# Tuning a minibinder against single-stranded DNA-binding protein

Our target was the single-stranded DNA-binding protein from the Terrabacteria group.

Target sequence: MATINLIHMTVTGNAGQIEYRTNREGTTFASFSIAQNARVQNQQTGQWEDGATTWIRCTAAGPLAEHMRASGFTKGTRLVVTGTYQQRDYQDQNGAKRTTYELHAEDVAASVRYATATVTKTQTAQGFTGRSQIQTAMPAGNAWSQPAPQPQQTTQPTYTDGFAPANPQQPTI

Starting binder: SDFFTEEEYDIQMESMDKADTEMEEVEAAFRRANGGDSSPEVFAALFDAQSDVFSARLSEAWDRMDALDAAS

All the structures and binding effects here are model predictions, and experiments might tell a different story.

## D20W, M23Y and D48Y

We began with three mutations together. On binder helix 1, Asp20 formed a salt bridge with target Arg57, and Met23 rested against target Trp55. On helix 2, Asp48 paired with target Lys75.

Predicted binding was far weaker. The mutant could not be placed reliably, leaving no new contacts to inspect. Trading salt bridges for bulky rings may have hurt, but we could not blame any single mutation.

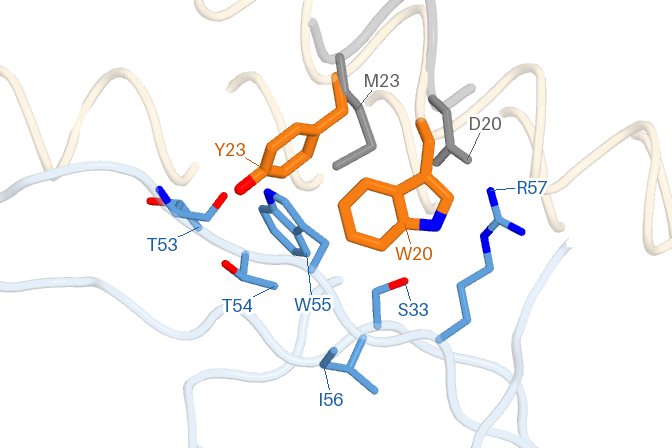
D20W and M23Y, laid onto the earlier pose near target Trp55 and Arg57, with old side chains gray, new ones orange and target residues blue. Here and below, any dashes link polar atoms that lie close in one sampled model; a bond that most other predictions lack is treated as absent in the text.

## F43N

Next came binder Phe43, on helix 2, which lay against target Asn37 and Asp50.

Asparagine was predicted to be tolerated, with no real change, so we kept the starting design. The new side chain made no lasting contact, suggesting that the ring had contributed little.

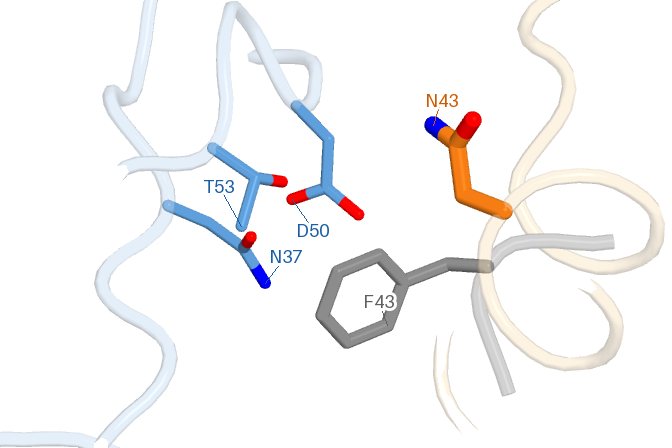
F43N beside target Asn37, Asp50 and Thr53.

## Y9R, D17E and D66H

On binder helix 1, Tyr9 leaned on target Arg88, and Asp17 paired with target Arg98. On helix 2, Asp66 paired with target Arg21.

This mutant was a poorer predicted binder, and its position on the target was uncertain. All three sites faced arginines, so adding a positive charge and removing a negative one plausibly worked against it.

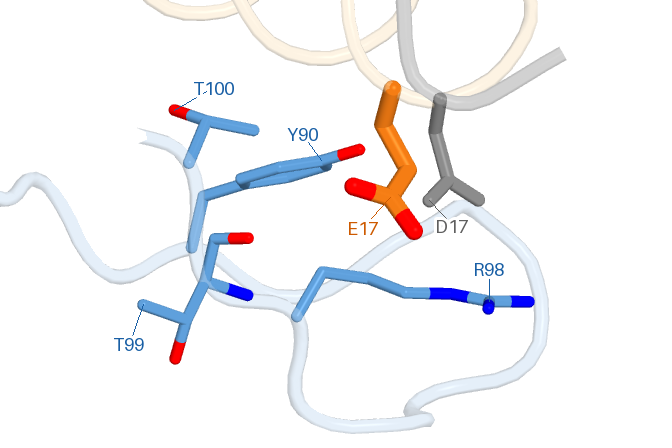
D17E near target Tyr90, Arg98 and Thr100.

## W62F

Binder Trp62, on helix 2, covered target Glu19, Tyr20, Arg21, Phe29 and Ser31.

Phenylalanine brought a predicted gain, making this the best design so far. It kept all those neighbors except Phe29, while hydrogen bonds disappeared elsewhere. Perhaps the smaller ring fitted more comfortably, though the contacts did not explain the gain.

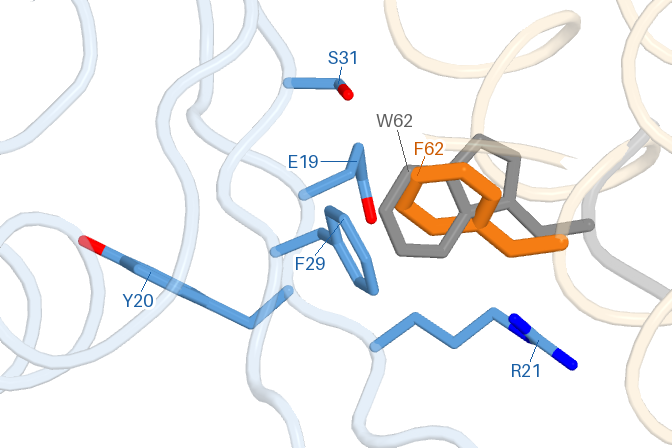
W62F among target Glu19, Tyr20, Arg21, Phe29 and Ser31.

## F3V, D17Q and S59Y

Phe3, in the binder's opening loop, nestled among target Phe29, Thr59, Ala60, Ala61 and His104. Binder Asp17 still paired with target Arg98, while Ser59 on helix 2 only grazed target Glu19.

The result was a large predicted loss, with no dependable binding pose. Shrinking the loop's hydrophobic anchor and neutralizing the aspartate were both possible causes, but their effects could not be separated from the new tyrosine's.

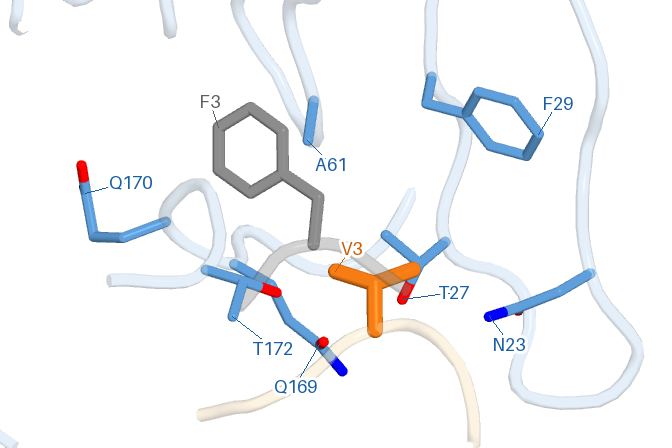
F3V near target Phe29 and Ala61.

## F4Y, E8R and F43Y

Binder Phe4, also in the opening loop, touched target Phe29 and Thr59. Glu8 on helix 1 formed a salt bridge with target Arg21, and binder Phe43 met target Asn37.

Together, these mutations were predicted to be severely damaging. The binder shifted, its Tyr4 and Arg8 found no steady partners, and its Tyr43 merely brushed the surface. Reversing a charge beside an arginine was one plausible cause.

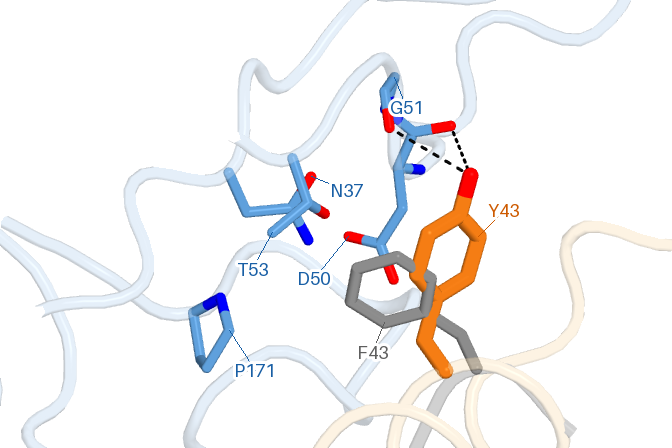
F43Y near target Asn37, Asp50 and Thr53.

## D2A

In the best design so far, Asp2 of the binder's opening loop paired with target Arg88.

Alanine made predicted binding much weaker. The salt bridge vanished, binder Phe3 and Phe4 both left target Thr59, and Phe3 also lost target His104. The aspartate may have helped hold this loop in place.

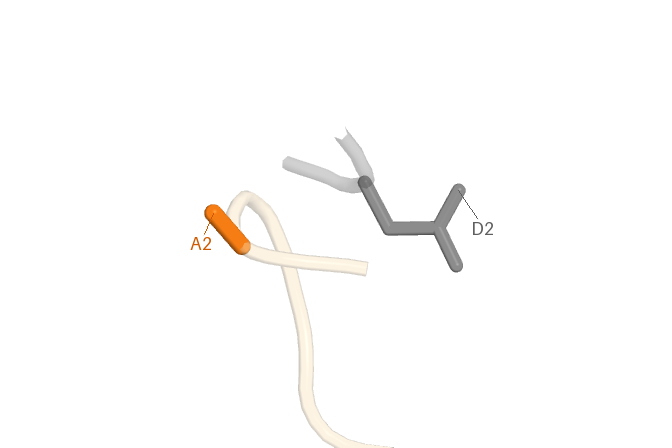
D2A, with the old binder laid onto the new pose and no target residue close enough to draw.

## F43R

We then returned to binder Phe43, whose ring lay against target Asn37.

Arginine was predicted to be advantageous, and it joined W62F in the best design so far. It formed a salt bridge with target Asp50, despite the nearby positive charge of target Arg39. Since asparagine had changed little here, the benefit probably came from the charge pairing rather than from removing the ring.

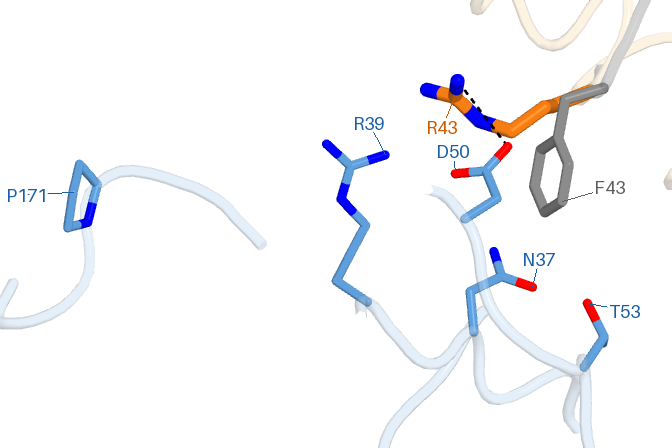
F43R beside target Asn37, Arg39 and Asp50.

## D69N

Near the end of helix 2, binder Asp69 formed salt bridges with target Arg21 and Arg24.

This mutant was a far poorer predicted binder. Asparagine made a backbone hydrogen bond with target Arg24, but the salt bridges were gone. Because aspartate and asparagine are similar in size, the missing charge was the likely explanation.

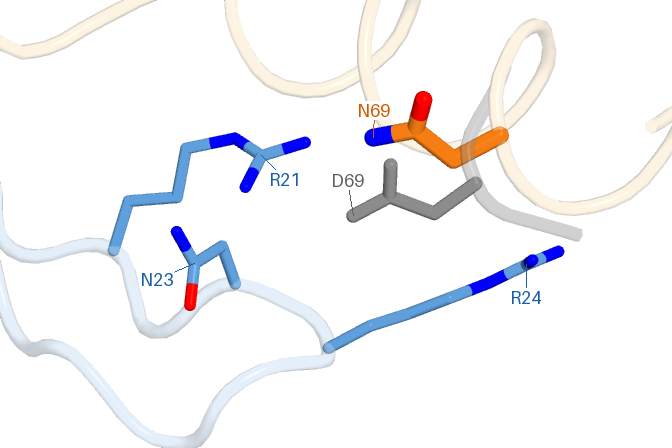
D69N beside target Arg21, Asn23 and Arg24.

## F3Y

What about adding a hydroxyl to binder Phe3, in its patch around target Phe29 and His104?

Predicted binding was essentially unchanged, and we kept phenylalanine. Tyrosine retained the same neighbors apart from target Ala60, suggesting that the ring did the work and the hydroxyl added little.

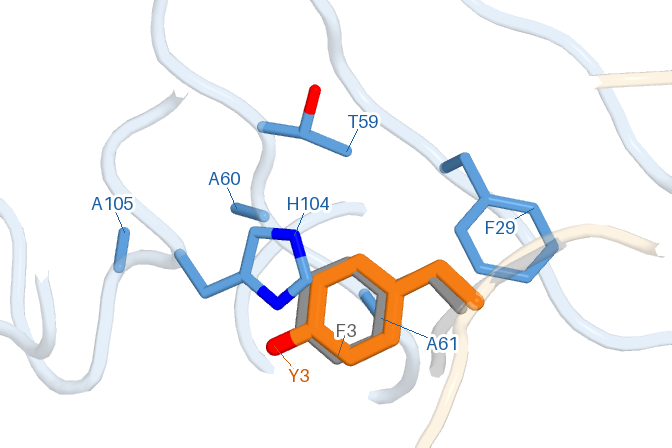
F3Y among target Phe29, Thr59, Ala61 and His104.

## M16W

Binder Met16, on helix 1, lay along target Arg57.

Tryptophan produced a predicted loss. It kept that contact and reached target Cys58 and Glu102, while binder Gln12 gained hydrogen bonds. However, binder Ser51 lost target Trp55, and binder Phe54 lost target Phe32. The bulky ring may have won its contacts at the expense of helix 2.

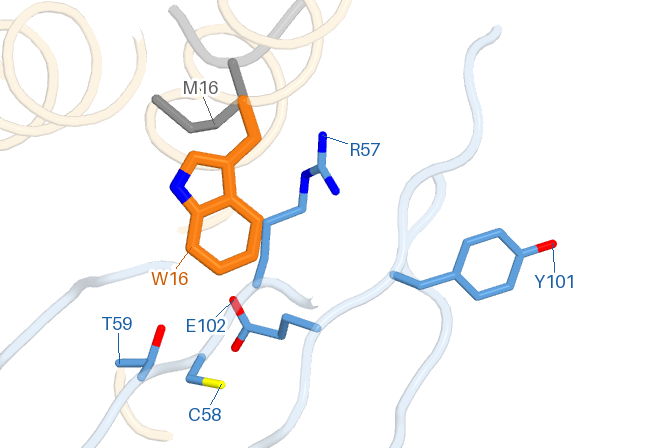
M16W near target Arg57, Cys58 and Glu102.

## S55K

Midway along helix 2, binder Ser55 made only glancing contact with target Gln17 and Glu19.

Lysine was predicted to be highly damaging. It lay against target Gln17 without forming a salt bridge to Glu19, and binder Phe54 lost target Phe32 and Arg57. Although hydrogen bonds appeared elsewhere, the longer side chain may have disturbed the neighboring packing.

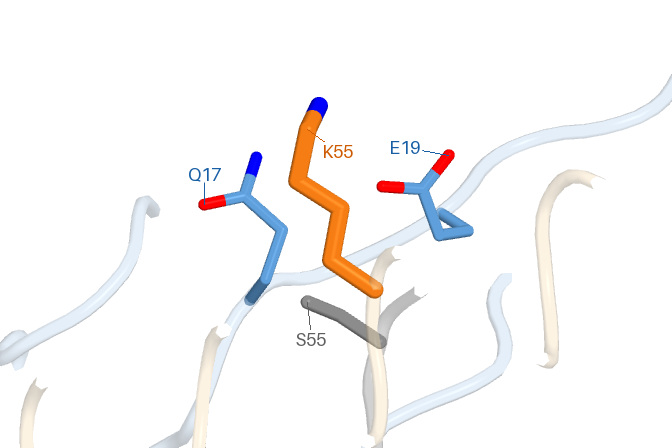
S55K beside target Gln17 and Glu19.

## M13Y, L58I and S59K

Binder Met13, on helix 1, touched target Arg88, Tyr90 and Thr100. On helix 2, Leu58 met target Glu19 and Ser31, and Ser59 skimmed that same glutamate.

Predicted binding was stronger, and all three mutations entered the best design so far. Binder Tyr13 sat against target Tyr90 and Thr100, Ile58 additionally reached target Phe32, and Lys59 settled against target Glu19. Aromatic packing, a closer hydrophobic fit and charge complementarity could each have helped, but none of these mutations was tested alone.

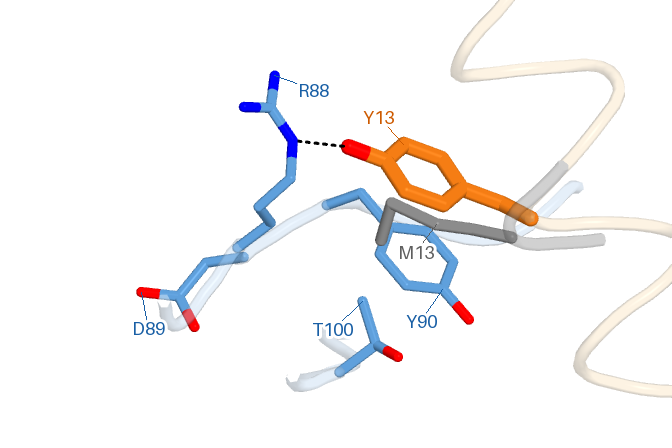
M13Y near target Arg88, Tyr90 and Thr100.

## E24A

Binder Glu24, on helix 1, had no consistent partner on the target.

Alanine was predicted to be neutral and was not carried forward. It made no lasting contact either, as we would expect of a position outside the interface.

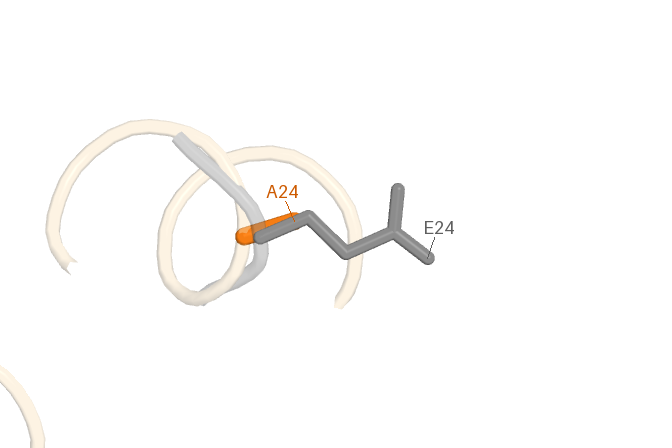
E24A, with no target residue near enough to draw.

## S1D, S38L and D69N

Binder Ser1 lightly touched target Gln86 and His104, and Ser38, in the loop between the helices, grazed target Glu49. Binder Asp69 paired with target Arg21 and rested against target Arg24.

Here we saw a large predicted loss. The binder moved, its Asp1 and Leu38 had no stable contacts, and its Asn69 scarcely reached the arginines. D69N was the leading suspect, given its earlier result alone, though the other mutations may have contributed.

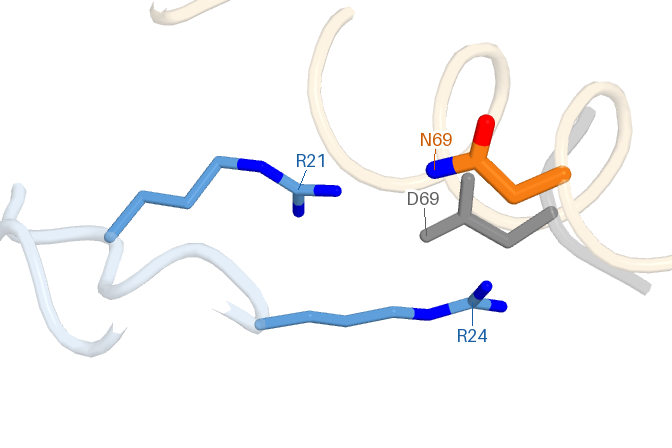
D69N near target Arg21 and Arg24, with the old binder laid onto the new pose.

## M13Y, F43R, L58I, S59K and W62F together

The best design overall carried these five mutations. It was a far better predicted binder than the starting design, with a confidently modelled interface.

Final binder: SDFFTEEEYDIQYESMDKADTEMEEVEAAFRRANGGDSSPEVRAALFDAQSDVFSARIKEAFDRMDALDAAS

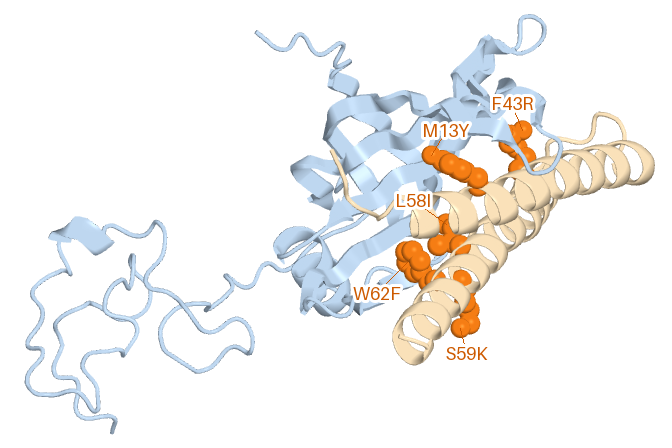
The whole final complex, with the target pale blue, the binder pale orange and the side chains that differ from the start as orange spheres.

So what did this target want from a binder? The predictions favored aromatic anchors. Binder Phe3 and Phe4 covered target Phe29 and Thr59, with tyrosine also acceptable at position 3. Binder Phe47 and Phe54 met target Trp55, although neither was varied. At binder position 62, phenylalanine was preferred to tryptophan, while Tyr13, Ile58 and Lys59 were favored as a group.

The predictions also favored matching charges: arginine at binder position 43 facing target Asp50, and aspartate at 69 facing target Arg21 and Arg24. Binder Asp2 appeared worth keeping, although its salt bridge was absent from the final model. Binder Glu8 and Asp66 paired with target Arg21, and binder Asp48 and Asp52 with target Lys75, but their individual contributions were never isolated.

The changes to avoid, according to the predictions, were removing acids that faced the target's arginines and crowding the interface with tryptophan at binder position 16 or lysine at 55.